Interviewer: The target is a bacterial DUF4242 domain-containing protein, or possibly one domain of it: MPRYLIERTFPDGLNLPMNDIGATALGGIIMRNAEKGVTWVQSFVSPDKSKSFCIYDSPSPEAIRSTAQKNSLPVDKITEVRVLDPYFYR

The starting binder is a nanobody, numbered sequentially rather than by an antibody scheme: QVQLVESGGGLVQAGDSLRVSCAGSGFPSMPLIMGWFRQAPGKEREFVASILQGGRSEYADSVRGRFTISRDNAESMMYLQMNSLKPEDTAVYYCAALVIPPKRDFLKNNKFYWGQGTQVTVSS

Co-folded model of the target and the binder:
């Protein structure tokens, strides 16, 4: 499964509700994306919450764009990536 | 090896109740999210319900108020209680689980697992 880096910009800042409704909605989004083969691995968020850098496994960039559109998430750039980890250099 | 095995499907009448179960095994860690999807003949697979490790759940609008998802983390079981069943609920119901690899192991891809499905048929 290819791995991608997704860059996103949030002009008004990333607003993730920290209540039961937000937590429940996030779980459903994750499951619906994973059903399309778009599996969230990890995200990094800038301190001012204006940008995110999300790592996903996906069959294609098109699947990432489709699920992002359904979830109303911006997509600035999608780059196919490989893991480079210090643990490999032994 | 991770396995998900559904059971409890069958033929019922409209208005009846049915409970389907999903038995999980071989998980390297407790699934973060488990859920149910369904697929009727000739239709796209659709989300039914999901439940987080902590018990919070979400439902598709078409089943909200009629279906209840639950999970038993200690037994690696998940359940879907389906009440007031309608003919349009007829589908193959698939169990699914999202498992996160140990935090140090970014090399391992995908932690999303499917069961083989169980048939639920609701006659009018």
């Amino acid at each position: 499964m290819p791995r991608y880096l997704i860059e996103r910009t949030f002009p008004d800042g990333l607003n993730l509700p920290m209540n039961d409704i937000g937590a429940t909605a996030l779980g459903g989004i994750i499951m619906r994306n994973a059903e399309k083969g778009v599996t969230w691995v990890q995200s990094f968020v800038s301190p001012d919450k204006s940008k995110s850098f999300c790592i996903y496994d996906s069959p294609s960039p098109e699947a990432i764009r489709s699920t992002a559109q359904k979830n109303s998430l911006p997509v600035d750039k999608i780059t196919e990536v490989r893991v480079l980890d210090p643990y490999f250099y032994r | 090896q991770v396995q998900l095995v559904e059971s409890g499907g069958g033929l019922v009448q409209a208005g009846d109740s049915l409970r389907v179960s999903c038995a999980g095994s071989g998980f390297p860690s407790m699934p973060l999210i488990m859920g149910w999807f369904r697929q009727a003949p000739g239709k796209e697979r659709e989300f039914v319900a999901s439940i987080l490790q902590g018990g919070r759940s979400e439902y598709a609008d078409s089943v909200r108020g009629r279906f209840t998802i639950s999970r038993d983390n200690a037994e690696s079981m998940m359940y879907l209680q389906m009440n007031s069943l309608k003919p349009e609920d007829t589908a193959v119901y698939y169990c699914a689980a999202l498992v996160i690899p140990p935090k140090r192991d970014f090399l391992k891809n995908n932690k999303f697992y499917w069961g083989q499905g169980t048939q639920v048929t609701v006659s009018s």

Where is the site?

Designer: It spans the target's helical stretch from D20 to K36, strand residues including R3, T39 to Q42 and D57, and a patch from V83 to F88. All structures and binding effects here come from computation, not measurement. Each candidate is compared with the reference, the best design so far. That begins as the starting nanobody, which has no reliable pose.

Interviewer: Is the binder with I33->S + G35->S, in CDR1, going to bind worse?

Designer: Yes, it is predicted to. Neither version docks convincingly, so contacts cannot explain why.

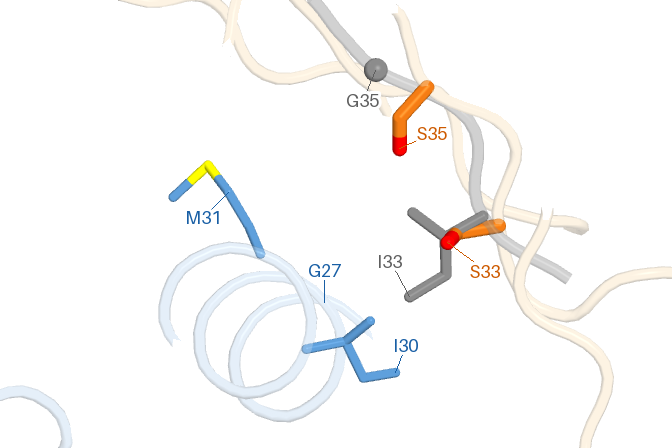
I33->S + G35->S near target G27, I30 and M31, with old side chains gray, new ones orange and target residues blue. Each close-up shows one of several predicted models, with close polar atoms joined by dashes; the text follows the consensus of the predictions, so the two can differ.

Interviewer: Tell me what A96->Y + N109->Y, in CDR3, does to affinity.

Designer: It lowers predicted affinity. Both changes add large rings, but with the pose still uncertain I cannot blame either.

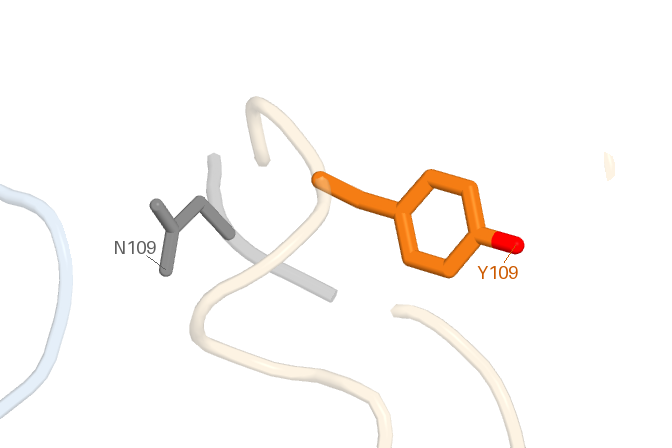
N109->Y, with the old binder overlaid on the new pose and no target residue near enough to draw.

Interviewer: What does L98->F, also in CDR3, do to binding?

Designer: It strengthens predicted binding. A credible pose emerges, with F98 against target I30. The broad ring probably covers that hydrophobic side chain better than leucine can. This becomes the reference.

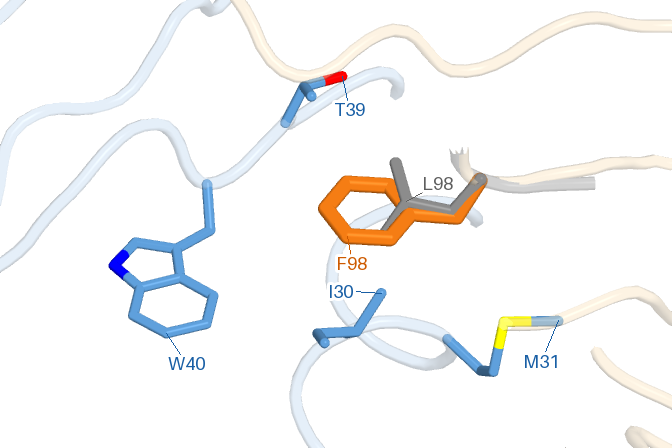
L98->F beside target I30, M31, T39 and W40.

Interviewer: Will R56->S + K108->L bind worse?

Designer: No, about equally in the prediction. In CDR2, R56 has a salt bridge to target D20, whereas serine only grazes D20 and T24. In CDR3, leucine reaches target V41, where lysine has no lasting contact. Loss and gain may cancel, and the reference stays.

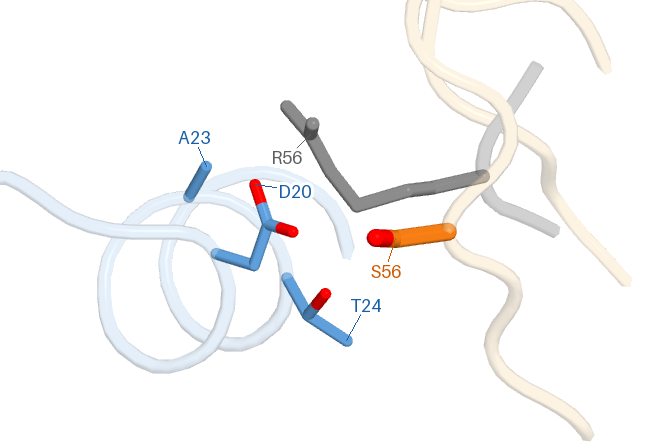
R56->S beside target D20, A23 and T24.

Interviewer: Tell me how G35->N + F98->L affects affinity.

Designer: Predicted affinity falls sharply. The reliable pose is gone. Removing the ring from target I30 undoes the earlier gain, though asparagine may also crowd target M31, which glycine just brushes.

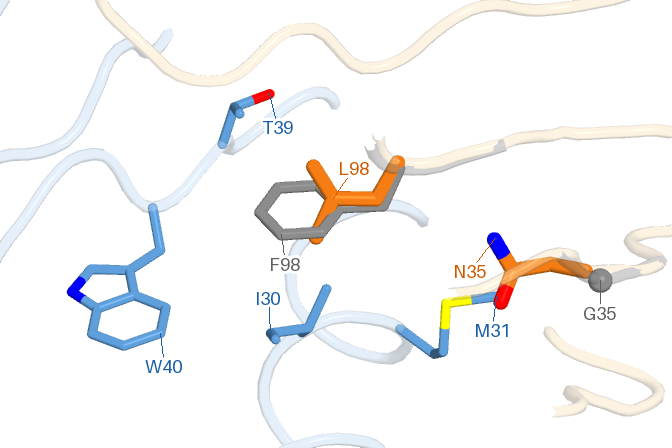
G35->N + F98->L overlaid on the earlier pose, near target I30, M31, T39 and W40.

Interviewer: What does S50->A + F98->H do?

Designer: It greatly weakens predicted binding. The reference rests CDR2's S50 on target M31 and F98 on I30, but this candidate has no dependable pose. Histidine's smaller, polar ring may suit I30 poorly, although losing the serine hydroxyl could matter too.

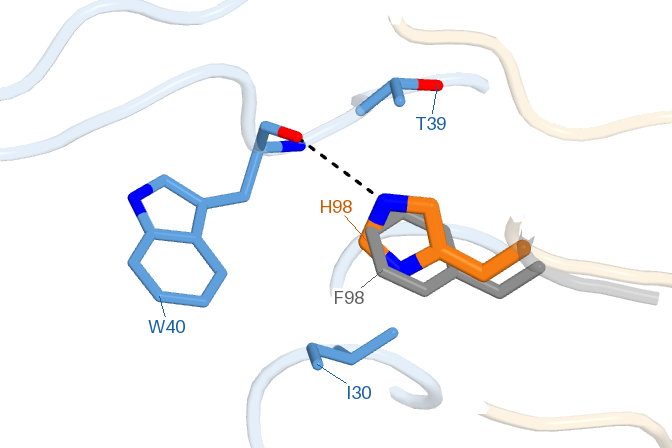
F98->H beside target I30, T39 and W40.

Interviewer: Is F106->P, in CDR3, going to bind worse?

Designer: No, it is expected to bind better. Phenylalanine contacts target Y87, while proline fits against D85, Y87 and F88. Its compact ring may stiffen the loop in a suitable shape. Binder E58 also gains a salt bridge to target R32. The proline is carried forward.

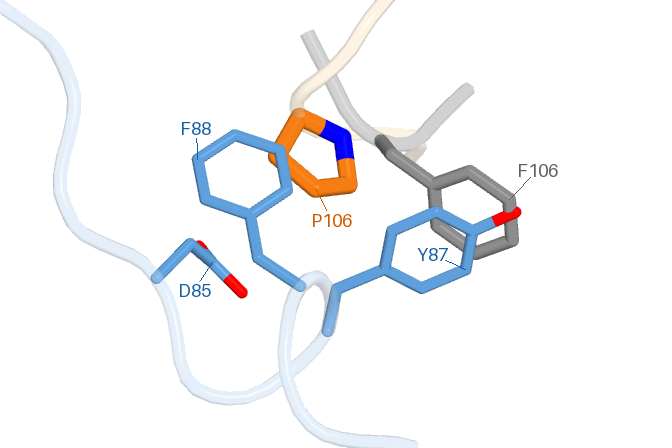
F106->P beside target D85, Y87 and F88.

Interviewer: Tell me what G54->S + F112->M does to affinity.

Designer: It raises predicted affinity. CDR2's new serine lightly touches target D20, where glycine has no steady contact. In CDR3, methionine keeps phenylalanine's contacts with target M31 and A34 but gives up I30. Binder R56 trades its D20 salt bridge for a hydrogen bond to target T24. Flexible methionine may fit the helix better, but the credit cannot be divided. Both changes join the reference.

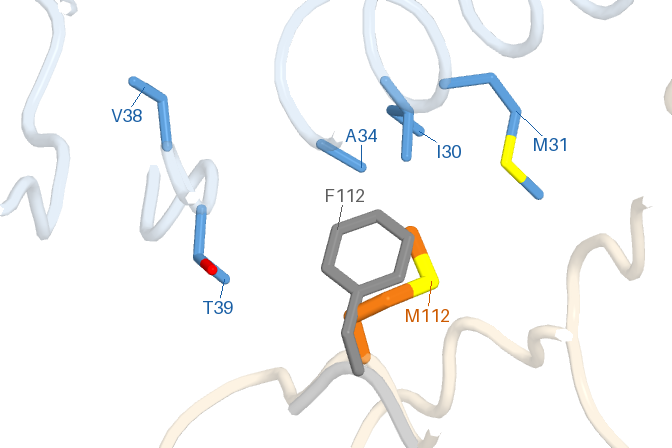
F112->M beside target I30, M31, A34, V38 and T39.

Interviewer: What does P106->Y + L107->K do to binding?

Designer: It weakens it in the model. Tyrosine only skims target D85, and lysine loses leucine's hold on Y87 and F88. That aromatic patch seems to prefer compact, nonpolar partners, so the reference keeps both residues.

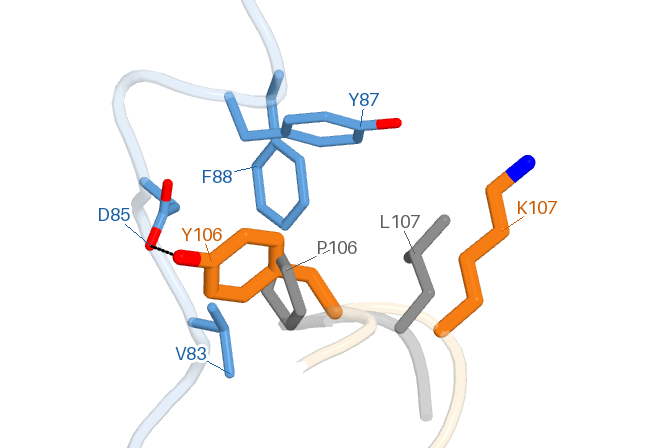
P106->Y + L107->K near target V83, D85, Y87 and F88.

Interviewer: Will I33->V + R56->G bind worse?

Designer: No, the prediction is better. Valine preserves isoleucine's contacts with target G27, I30 and M31. Glycine gives up arginine's packing on target D20 and hydrogen bond to T24. Binder L52 now meets T24, while L107 leaves target Y87. Smaller side chains may let the helix settle closer, though neither change is tested alone. This is the new reference.

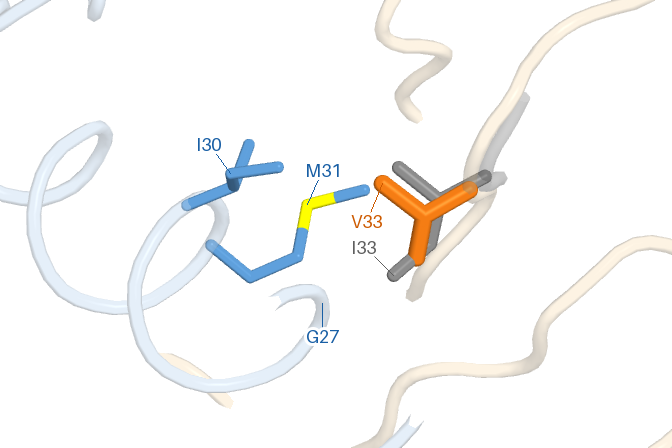
I33->V beside target G27, I30 and M31.

Interviewer: Tell me what A96->D does to affinity.

Designer: It lowers predicted affinity severely. Alanine hardly reaches target M31, whereas aspartate presses on it, probably burying a charge against a greasy side chain. Binder F37 also loses target A34, and binder N109 loses its hydrogen bond to target D57.

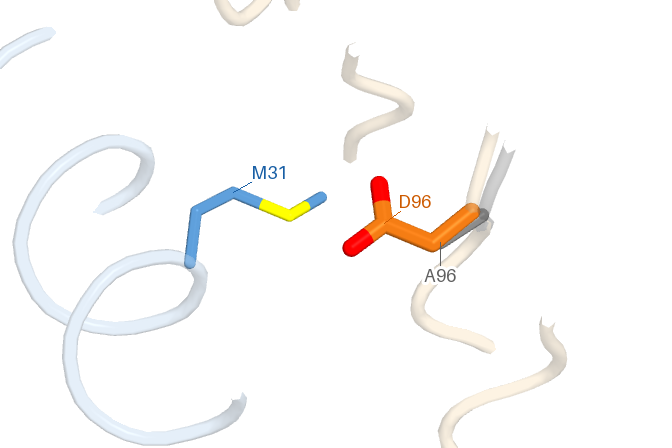
A96->D beside target M31.

Interviewer: What does L52->I + Q53->R, in CDR2, do?

Designer: It strengthens modelled binding. Isoleucine lies against target A23 and T24 just as leucine does, and neither residue at 53 has a persistent contact. The contacts leave the gain unexplained. Both changes are carried forward.

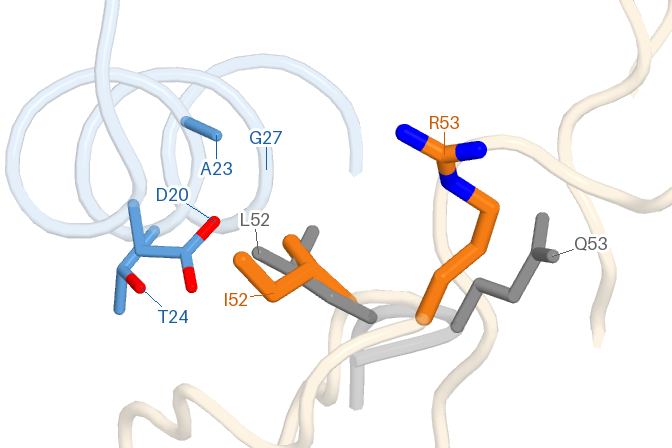
L52->I + Q53->R near target D20, A23, T24 and G27.

Interviewer: Is S54->T + E58->S going to bind worse?

Designer: No, about equally, by prediction. S54 by now hydrogen-bonds to target D20, and threonine keeps that bond while adding packing. Serine at 58 loses the salt bridge to target R32 and only brushes T24 and G28. The effects may offset, or the bridge may be worth little. The reference stands.

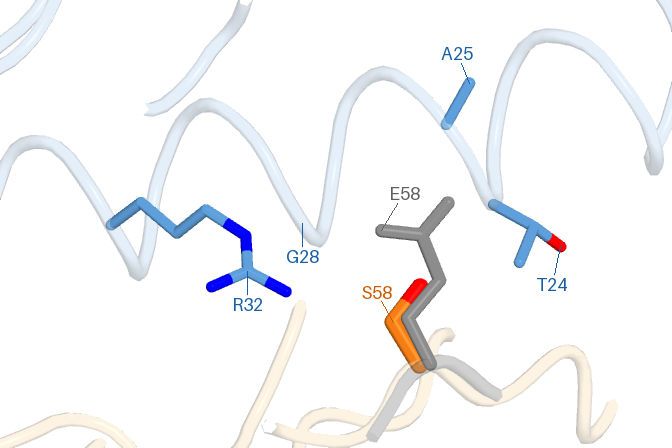
E58->S beside target T24, A25, G28 and R32.

Interviewer: Tell me how G35->D affects affinity.

Designer: Predicted affinity drops steeply. Aspartate pushes against target M31, while binder V33 and M112 lose their contacts with it and binder F47 loses target R32. A charged group seems to intrude on the methionine's nonpolar surroundings.

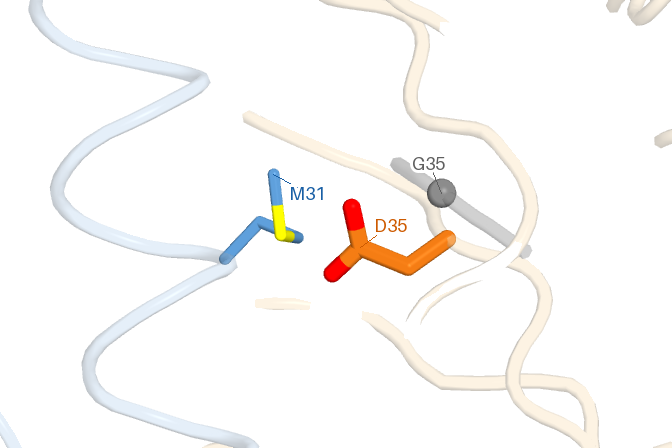
G35->D beside target M31.

Interviewer: What does A96->I do to binding?

Designer: It weakens predicted binding, though less drastically than aspartate there. Isoleucine contacts target M31 more fully than alanine, but binder M112 no longer does. Even a nonpolar side chain can apparently be too bulky here.

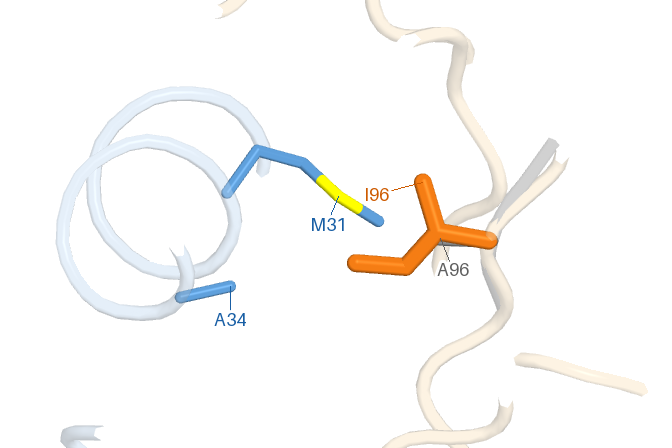
A96->I beside target M31 and A34.

Interviewer: Will N109->G bind worse?

Designer: No, the model has it about equal. Asparagine leans on target V41 and hydrogen-bonds to D57, while glycine makes only glancing contact with R3 and V41. That bond seems dispensable, perhaps because water serves as well. The reference is unchanged.

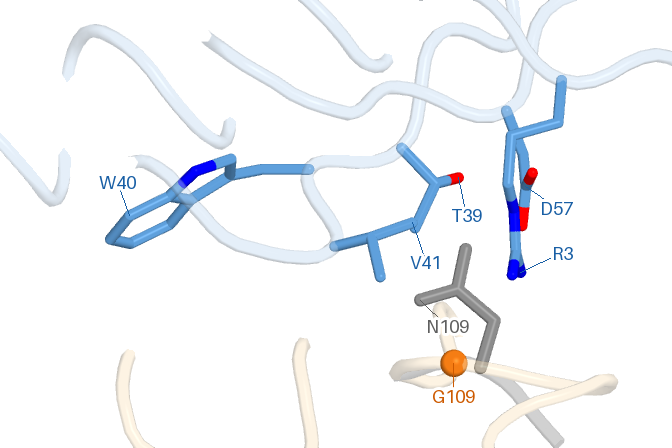
N109->G near target R3, T39, W40, V41 and D57.

Interviewer: Tell me what S50->N + F98->Y does to affinity.

Designer: It lowers it in the prediction. Asparagine still contacts target M31, and tyrosine keeps I30 while adding a hydrogen bond to the target's W40 backbone. Binder L107 regains target Y87, but binder F47 loses R32. Asparagine may crowd M31, or the hydroxyl may cost more to bury than its bond repays. The pair cannot be separated, and neither is kept.

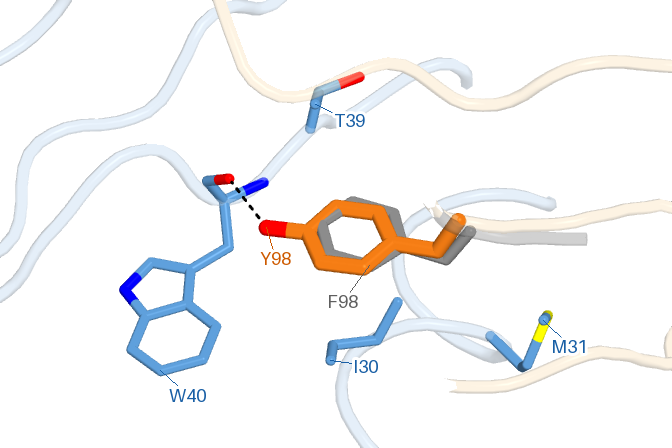
F98->Y beside target I30, M31, T39 and W40.

Interviewer: What does G35->S do by itself?

Designer: Nothing notable; predicted binding holds steady. Serine touches target M31 more firmly than glycine, while binder F37 loses target A34. A small, neutral side chain seems tolerable here, and the reference keeps glycine.

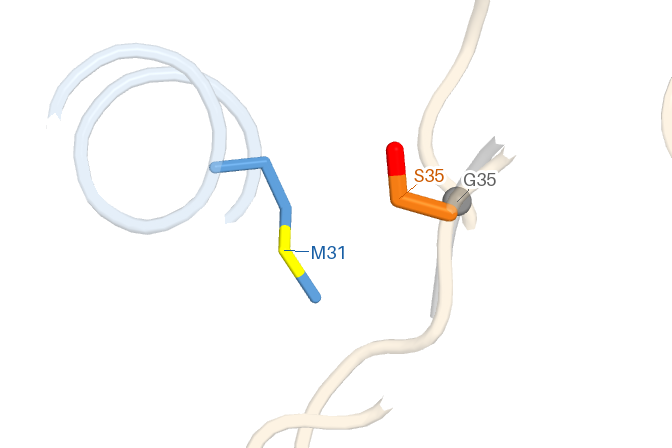
G35->S beside target M31.

Interviewer: Is N109->H going to bind worse?

Designer: No, it is expected to bind about equally. Histidine keeps a hydrogen bond to target D57, adds one to R3 and gives up packing on V41. As with glycine, altering these contacts makes little difference, so asparagine stays.

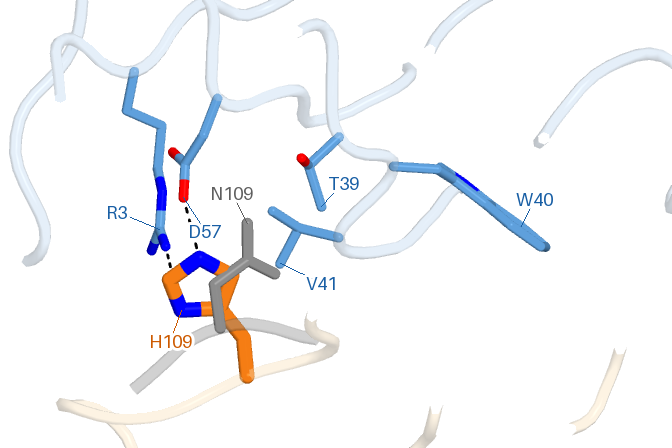
N109->H near target R3, T39, W40, V41 and D57.

Interviewer: Which design is best overall?

Designer: The one carrying I33->V + L52->I + Q53->R + G54->S + R56->G + L98->F + F106->P + F112->M. It is predicted to bind far better than the start, with a confidently modelled interface.

Its sequence is: QVQLVESGGGLVQAGDSLRVSCAGSGFPSMPLVMGWFRQAPGKEREFVASIIRSGGSEYADSVRGRFTISRDNAESMMYLQMNSLKPEDTAVYYCAAFVIPPKRDPLKNNKMYWGQGTQVTVSS

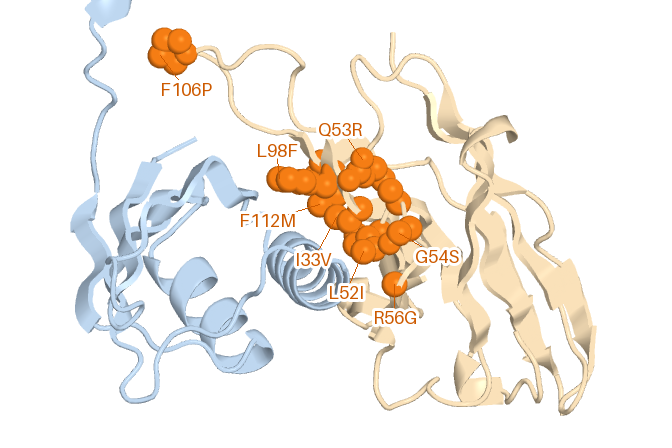
The final complex, with the target pale blue, the binder pale orange and side chains that differ from the start as orange spheres.

Interviewer: So what does this target want from a binder?

Designer: The predictions favor a nonpolar cradle for the target helix around I30, M31 and A34. Phenylalanine at binder position 98 covers I30, and every candidate that replaces it fares worse. Binder V33, S50 and M112 surround M31 together with framework residues F37 and F47, while framework W114 rests on A34. Positions 35 and 96 are best kept small and uncharged: glycine or serine at 35, alanine at 96.

At the target's Y87 and F88, the predictions favor compact, nonpolar P106 and L107. At the start of the helix, binder I52 covers A23 and T24, and a small hydroxyl side chain at 54 bonds to D20.

Binder N110 hydrogen-bonds to the backbone of target W40 and V41, and binder E44 pairs with target K36, though neither is tested. Other polar contacts look negotiable, since those at binder positions 56, 58 and 109 can go, alone or alongside another change, without a predicted penalty. Above all, the predictions argue against adding negative charge or bulk beside target M31, even when it creates a new contact.